# Nanobody mutants against a DUF6916 domain-containing protein

The target is a DUF6916 domain-containing protein from the Rhizobium/Agrobacterium group.

Target sequence: MIGLILDAAKFTPYIGDDFTLTAQETVINAVLAKVVEYPASTAPGAARTAFSLFLCVQHNAFPDIQSGDYAIEHRSLDKIGLAYIERILSPQPDVIRLEVAFN

Starting nanobody, numbered sequentially along the chain: QVQLQESGGGLVQPGSSLRLSCAASGFNFQFSYMHWVRQAPGKGPEWVSIIEGIDGETNYATSVKGRFSISRDNPSKTLYLQMNSLRPEDSAVYYCARGVPLRPGSEVTFDIKYRGQGTQVTVSS

Predicted structure:
């Protein structure tokens, strides 16, 4: 089932692109800013290296965005599906930084 | 639509400095990886430097490390390359480019997605 594994390489072509995050009636436009792999955090025998997507939103667009489950969509990718998105600390006060971990 | 325009090239003597600029529009500049790439006549493209969008981490080709400095100004959507101690082997057309790493976490492996028309740098006595 070669095409069933979602890995970091699937997302790297789209760094800098807009992604749509949808939770119930909330629609958020975010930019994929970074993809990071964590070989040392990857479980022994895992089919892929653990990785995170870092998505960014201008603070003034969605100042109250919350961590939670979102459907993630991009115009050029097949369905990515529902994933837990965590709002994390942002060193830039005008930017909201979001992380999506794939273990 | 992505637009990139390089400027600041010229004819200079060895040991001189130049500062290249790149005006960017049509994409999420502050969140994009930006590169300088150069191409000498009859040669393939050579990666020069990268700057990360969100965290600002930089890296350089070994041939220019310590002499060149990449920087960006996100409010003006402008990328810079400060080139010091220029050598004849630095002569090339310099391109700024929006690119992505071929592998996460590697600034030295990349896929150039878009580039401008370039600016000529010639280092000659």
């Amino acid at each position: 089932m070669i095409g069933l594994i979602l890995d970091a390489a699937k997302f790297t072509p789209y760094i800098g692109d807009d992604f749509t995050l949808t939770a119930q009636e909330t629609v958020i436009n975010a930019v994929l800013a970074k993809v990071v792999e964590y070989p040392a955090s990857t479980a022994p025998g895992a089919a892929r290296t653990a990785f995170s997507l870092f998505l960014c939103v201008q603070h003034n667009a969605f100042p109250d965005i919350q961590s939670g489950d979102y459907a993630i969509e991009h115009r050029s990718l097949d369905k990515i599906g529902l994933a837990y998105i965590e709002r994390i600390l942002s060193p830039q006060p005008d930017v909201i930084r979001l992380e999506v971990a794939f273990n | 639509q992505v637009q990139l325009q390089e400027s600041g090239g010229g004819l200079v003597q060895p040991g001189s400095s130049l500062r290249l600029s790149c005006a960017a529009s049509g994409f999420n500049f502050q969140f994009s990886y930006m590169h300088w790439v150069r191409q000498a006549p009859g040669k393939g493209p050579e990666w020069v430097s990268i700057i990360e969008g969100i965290d600002g981490e930089t890296n350089y080709a070994t041939s220019v490390k310590g002499r060149f400095s990449i920087s960006r100004d996100n409010p003006s959507k402008t990328l810079y390359l400060q080139m010091n101690s220029l050598r004849p082997e630095d002569s090339a057309v310099y391109y700024c480019a929006r690119g992505v790493p071929l592998r996460p976490g590697s600034e030295v492996t990349f896929d150039i997605k878009y580039r401008g028309q370039g600016t000529q740098v010639t280092v000659s006595s």

All structures and binding effects are computed predictions, not measurements.

## F31L/D55K

With F31L/D55K, predicted affinity falls far below that of the starting design, which remains the baseline. Before mutation, CDR1 Phe31 rests on target Val31, Cys56 and Val95, and CDR2 Asp55 forms salt bridges with target Lys34 and Arg97. The mutant cannot be placed reliably on the target. Leucine may underfill the hydrophobic patch and lysine may repel the basic pair, but their effects are not separated here.

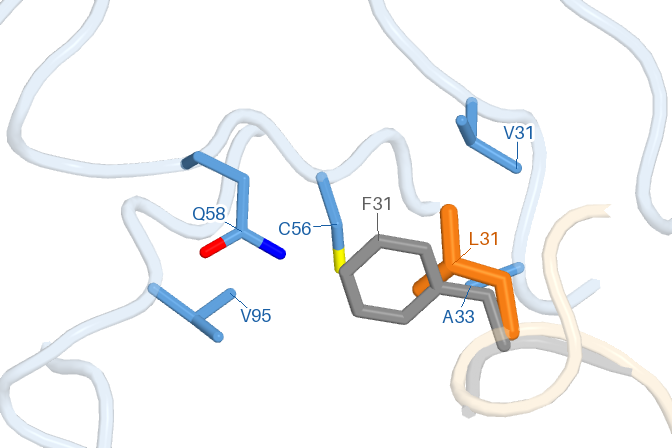
F31L laid onto the baseline pose, with the old side chain gray, the new one orange, and target residues including Val31, Cys56 and Val95 blue. Only one of the repeated predictions is pictured each time, with dashes for its possible hydrogen bonds; the description keeps to bonds found in a majority of the models.

## E52L/V100A

The E52L/V100A substitutions greatly reduce predicted affinity. In the baseline, CDR2 Glu52 pairs with target Lys34, and CDR3 Val100 lies against target Thr12 and Pro13. No dependable binding mode emerges for the mutant. Leucine cannot form the salt bridge and alanine offers less packing surface, so either change could contribute.

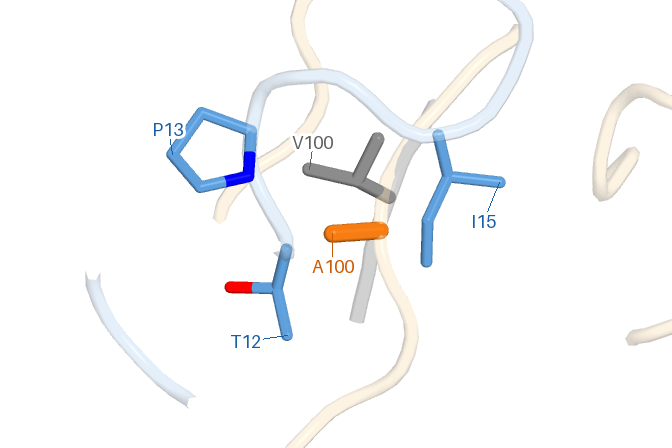
V100A beside target Thr12, Pro13 and Ile15.

## N28H

Once N28H is made, the modelled interaction is strengthened. In CDR1, Asn28 hydrogen-bonds to target Asp18 and the Gly16 backbone and touches target Val31. His28 gives up the backbone bond, keeps the other contacts and also packs against Asp18, suggesting that its polar ring adds useful surface. Elsewhere, binder Ile54 gains contact with target Lys34, and binder Pro104 with target Ala8. This mutant becomes the baseline.

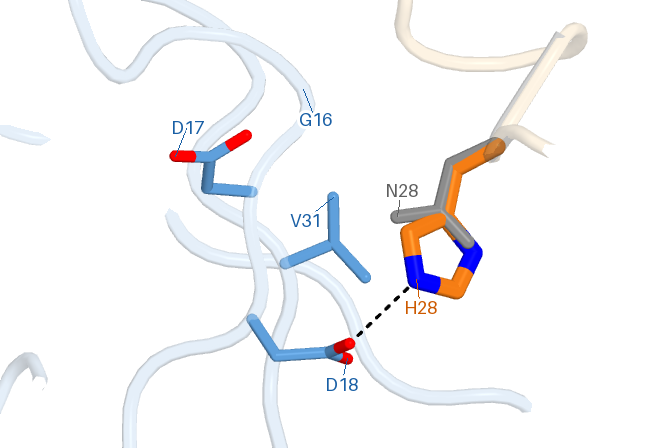
N28H with target Gly16, Asp18 and Val31.

## I54Q

The I54Q mutation severely compromises predicted affinity. CDR2 Ile54 sits against target Ala33, Lys34 and Arg97, and its backbone hydrogen-bonds to target Gln92. With glutamine, the binder's placement becomes uncertain. Lysine and arginine have hydrocarbon stems beneath their charged tips, so this site probably suits an aliphatic side chain better than an amide.

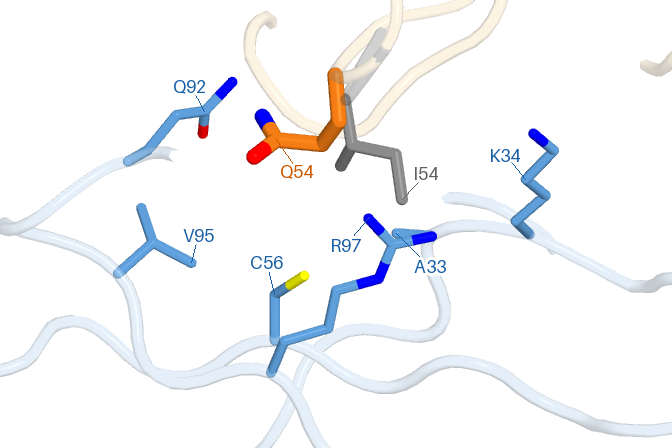
I54Q among target Ala33, Lys34, Gln92 and Arg97.

## R98N

Against the baseline, R98N is predicted to leave binding about unchanged. CDR3 Arg98 hydrogen-bonds to the backbone of target Ile15, whereas Asn98 makes no consistent contact. Binder Phe31 also loses its contact with target Ala33. These interactions appear to contribute little net affinity, and with no gain from the change, the baseline keeps Arg98.

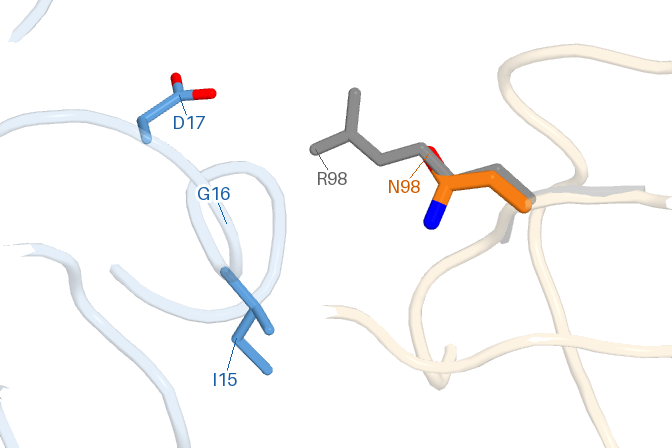
R98N near target Ile15, Gly16 and Asp17.

## D55P/P104N

With D55P/P104N, predicted affinity is sharply diminished, and the complex has no well-defined arrangement. Proline at binder position 55 removes the charge that pairs with target Lys34 and Arg97 and may distort CDR2. In CDR3, a polar amide replaces the Pro104 ring that lies on target Ala8, Thr12 and Glu37. The loss cannot be assigned to either mutation alone.

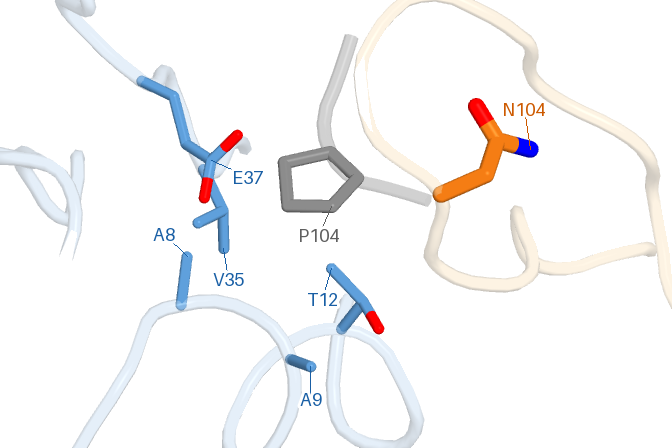
P104N laid onto the baseline pose, near target Ala8, Thr12 and Glu37.

## F31I

The F31I substitution greatly reduces expected affinity. Binder Phe31 covers Val31, Ala33, Cys56 and Val95 on the target's strands, and the mutant finds no convincing fit. Isoleucine is also hydrophobic, so hydrophobicity alone seems insufficient. The patch probably needs the reach and flat face of the aromatic ring, a reading consistent with F31L/D55K.

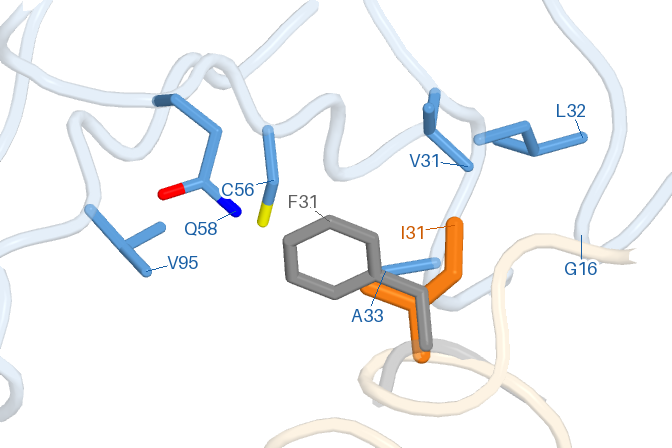
F31I laid onto the baseline pose, facing target Val31, Ala33, Cys56 and Val95.

## I54L/V108T

Once I54L/V108T is introduced, the predicted interaction is stronger. Binder Leu54 keeps isoleucine's packing against target Ala33, Lys34 and Arg97 and also reaches Cys56. Binder Gln30 gains a hydrogen bond to target Gln58, and binder Pro104 gains contact with target Val35. CDR3 position 108 has no persistent target contact before or after, so leucine's shape is the likelier cause, though it is not tested alone. Both mutations enter the baseline.

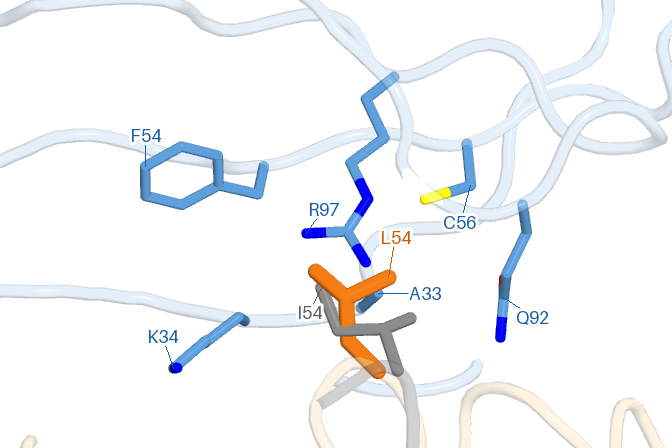
I54L among target Ala33, Lys34, Cys56 and Arg97.

## E57D/P104H

The E57D/P104H mutations compromise predicted affinity. Binder Pro104 fits against Ala8 and Thr12 on a target helix and Val35 and Glu37 on a strand, while His104 holds none of these contacts. CDR2 position 57 does not engage the target with either acid. A poor fit of the larger histidine is the more plausible explanation, although an effect of Asp57 cannot be excluded.

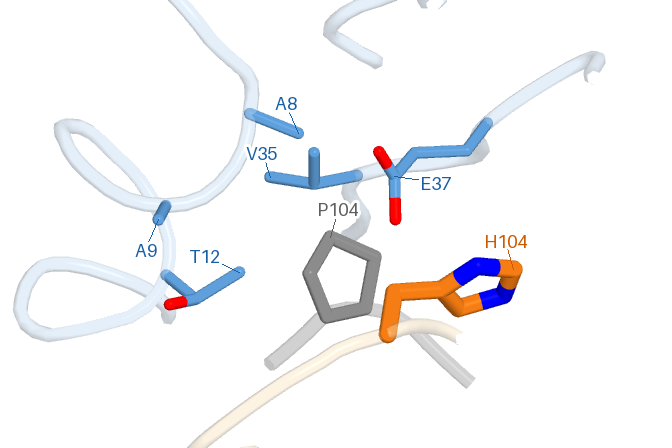
P104H with target Ala8, Thr12, Val35 and Glu37.

## S32V

Against the baseline, S32V is predicted to give a poorer binder. Serine and valine at this CDR1 position both only graze target Gly16. The changes lie elsewhere: binder Phe31 loses target Ala33, and binder Pro104 trades target Val35 for Ala9. The branched side chain may shift the loop and alter how the binder sits.

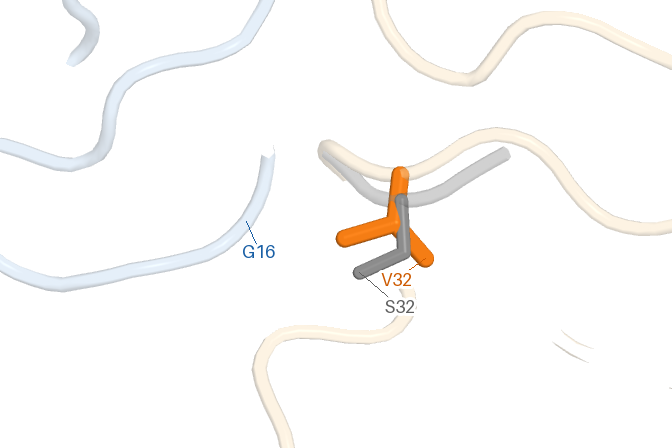
S32V next to target Gly16.

## H28F

With H28F, computed affinity drops far below the baseline. Binder His28 packs against target Asp18 and Val31 and hydrogen-bonds to the aspartate, while the mutant has no reliable bound orientation. Phenylalanine keeps a ring but lacks a side-chain donor. Both asparagine and histidine have one, which suggests that the bond to Asp18 matters more than aromatic character.

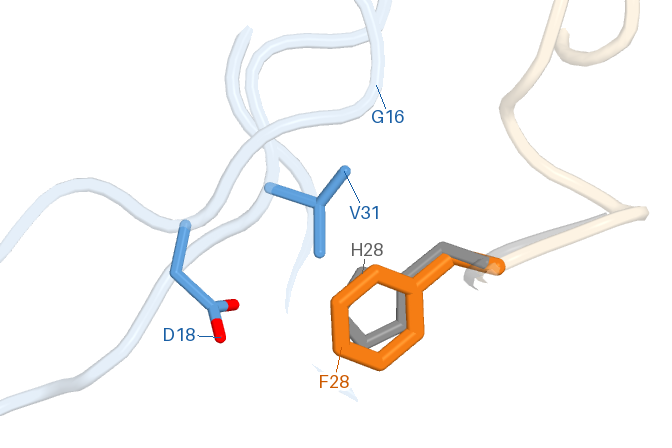
H28F with target Gly16, Asp18 and Val31.

## Q30L/V100Q

The Q30L/V100Q substitutions sharply reduce modelled affinity. Binder Leu30 cannot make the hydrogen bond from Gln30 to target Gln58 and only brushes that residue. Binder Gln100 still contacts target Thr12 and Pro13, as valine does. Elsewhere, binder Leu54 loses target Lys34 and binder Pro104 loses target Ala8 and Thr12. A salt bridge gained between binder Lys113 and target Asp17 apparently fails to compensate, and the share of each mutation is unresolved.

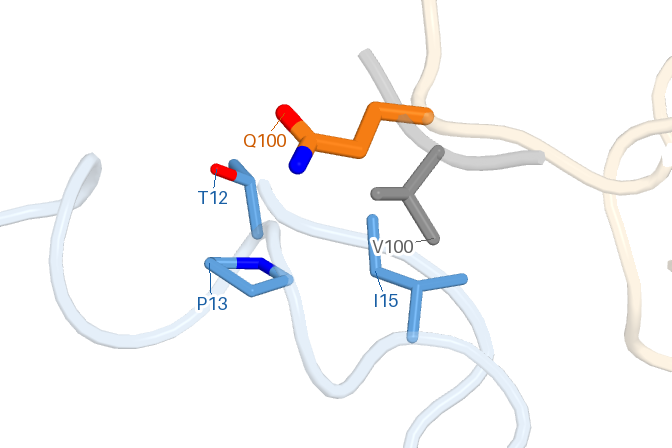
V100Q beside target Thr12, Pro13 and Ile15.

## E107L

Once E107L is made, the predicted interaction is strengthened. Neither glutamate nor leucine at this CDR3 position contacts the target consistently, but nearby binder Gly105 gains a backbone-to-backbone hydrogen bond with target Val35. The benefit may therefore be indirect, through a loop shape that meets the target strand more closely. E107L is carried into the baseline.

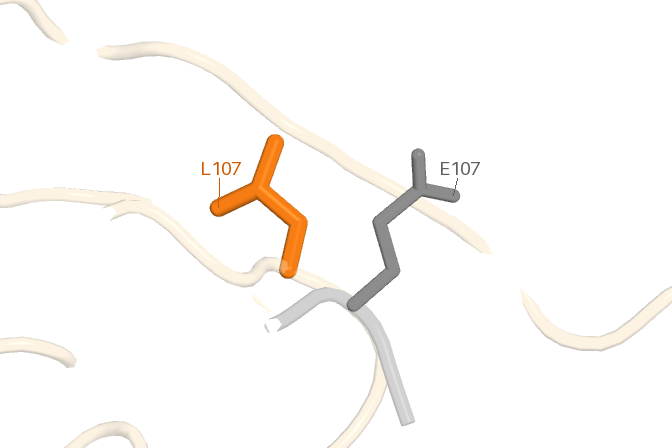
E107L, with no target residue close enough to be drawn.

## L54P

The L54P mutation severely compromises expected affinity. In the current baseline, binder Leu54 contacts target Ala33, Lys34, Cys56 and Arg97, and its backbone hydrogen-bonds to target Gln92. The mutant yields no trustworthy complex. Although nonpolar, proline is short and restricts the backbone, so it probably disturbs both the packing and the shape of CDR2.

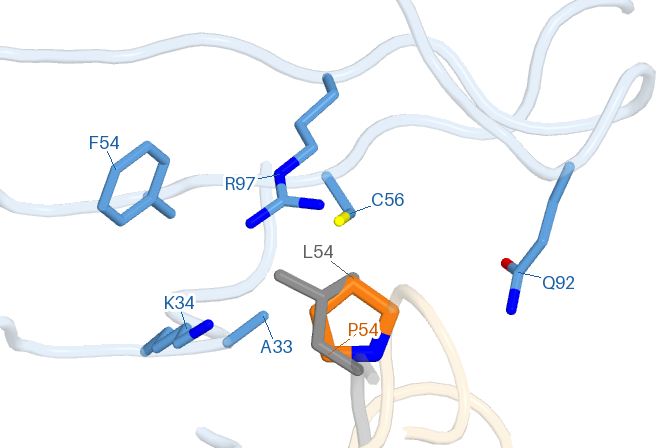
L54P among target Ala33, Lys34, Cys56, Gln92 and Arg97.

## F110Y/D111I

Against the baseline, F110Y/D111I is predicted to weaken binding. Neither CDR3 position has a lasting target contact before or after mutation, yet binder Pro101 loses its backbone hydrogen bond to target Thr12. A change in how the loop is supported could account for this.

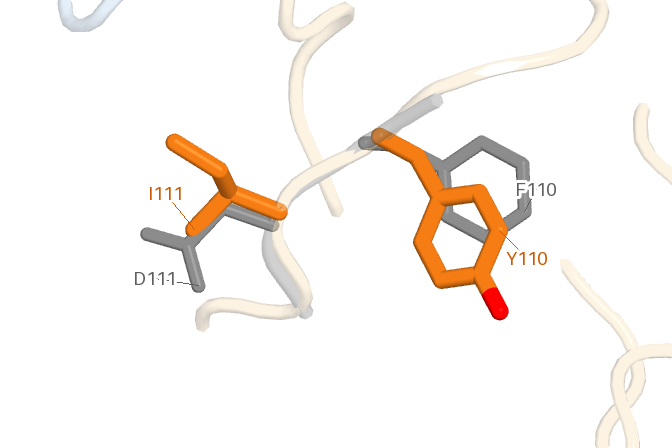
F110Y/D111I, with no target residue near enough to be shown.

## D111I

With D111I alone, predicted affinity is also diminished. Neither aspartate nor isoleucine at this binder position engages the target, and the contacts do not explain the loss. The result does show that D111I could account for the preceding decline without F110Y.

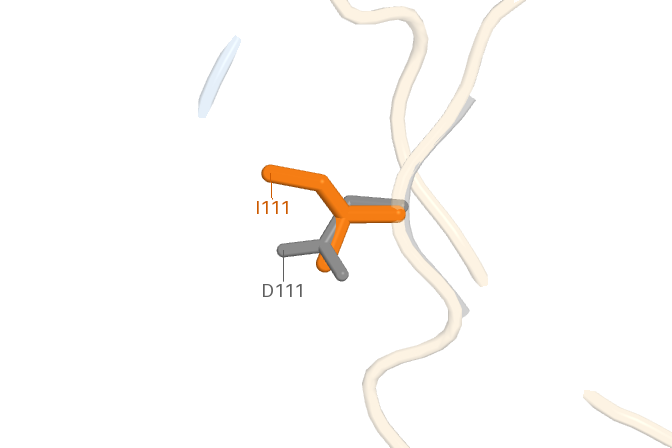
D111I, with no target residue within drawing range.

## D55Y

The D55Y substitution greatly reduces predicted affinity. Binder Tyr55 hydrogen-bonds to target Arg97, replacing aspartate's salt bridges to both Lys34 and Arg97. Binder Gln30 also loses its bond to target Gln58, and binder Leu54 its contact with target Cys56. This single mutation points to a need for a compact negative charge, in line with the double mutants carrying lysine or proline here.

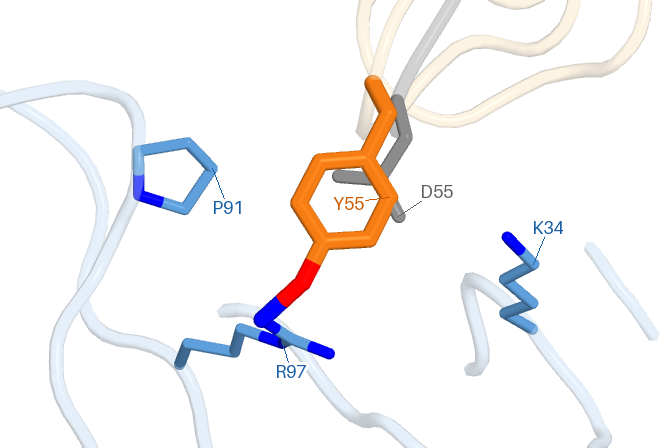
D55Y near target Lys34, Pro91 and Arg97.

## L102I/P104E

Once L102I/P104E is introduced, the modelled interaction is badly undermined. Binder Glu104 keeps none of proline's contacts with target Ala8, Thr12, Val35 and Glu37, and the hydrogen bonds from binder Gln30 and Gly105 disappear. Binder Ile102 packs against target Pro13, whereas leucine only skims Thr12. Binder Pro101 gains contact with target Thr12, and binder Arg103 touches target Ala9 and forms a salt bridge with Glu37. CDR3 seems to settle into a less favorable position, perhaps because target Glu37 repels the new glutamate, though neither mutation is isolated.

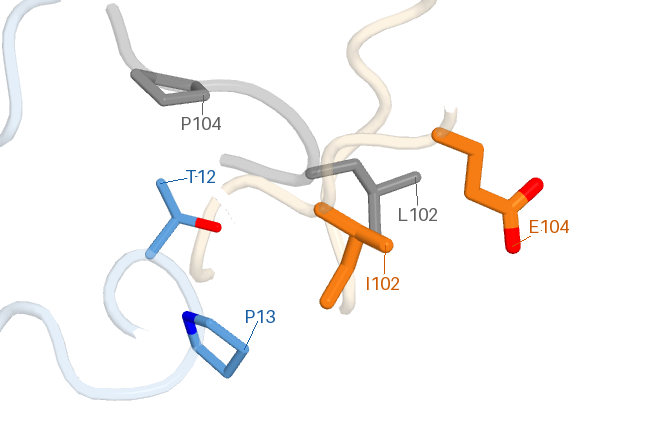
L102I/P104E near target Thr12 and Pro13, with the baseline binder laid onto the mutant's pose.

## Best design and target preferences

The best design carries N28H/I54L/E107L/V108T. It is predicted to bind far better than the starting nanobody, and its interface is modelled with confidence.

Final sequence: QVQLQESGGGLVQPGSSLRLSCAASGFHFQFSYMHWVRQAPGKGPEWVSIIEGLDGETNYATSVKGRFSISRDNPSKTLYLQMNSLRPEDSAVYYCARGVPLRPGSLTTFDIKYRGQGTQVTVSS

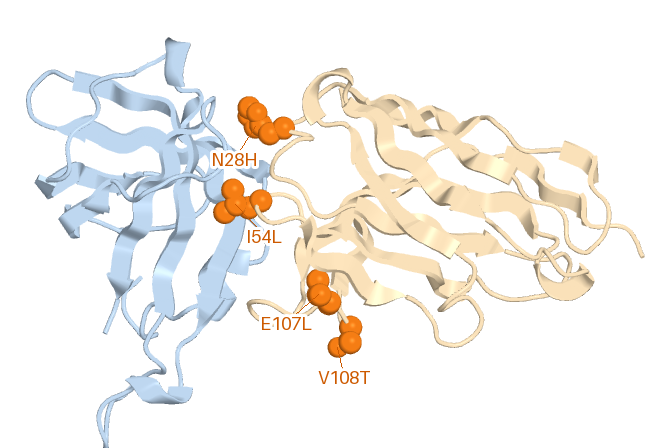
The whole final complex, with the target pale blue, the binder pale orange and side chains that differ from the start as orange spheres.

The predictions favor hydrophobic coverage of the target's strands, flanked by matched polar groups. In CDR1, this means aromatic Phe31 over target Val31, Ala33, Cys56 and Val95, and a hydrogen-bond donor at position 28, preferably histidine, facing target Asp18. In CDR2, they favor a large aliphatic residue at 54, probably leucine over isoleucine, and Asp55 against target Lys34 and Arg97.

In CDR3, they favor compact Pro104 between the target's helix and strand, although this rests on double mutants, as does the case for keeping binder Gln30, Glu52 and Val100. Binder positions with little or no target contact also matter: Ser32, Leu107 and Asp111 are each preferred over the alternative tested. Binder Arg98, despite touching the target, tolerates asparagine.

The binder changes to avoid, on these predictions, are a smaller aliphatic residue at 31, a ring without a donor at 28, glutamine or proline at 54, loss of the negative charge at 55, and probably any larger polar residue at 104.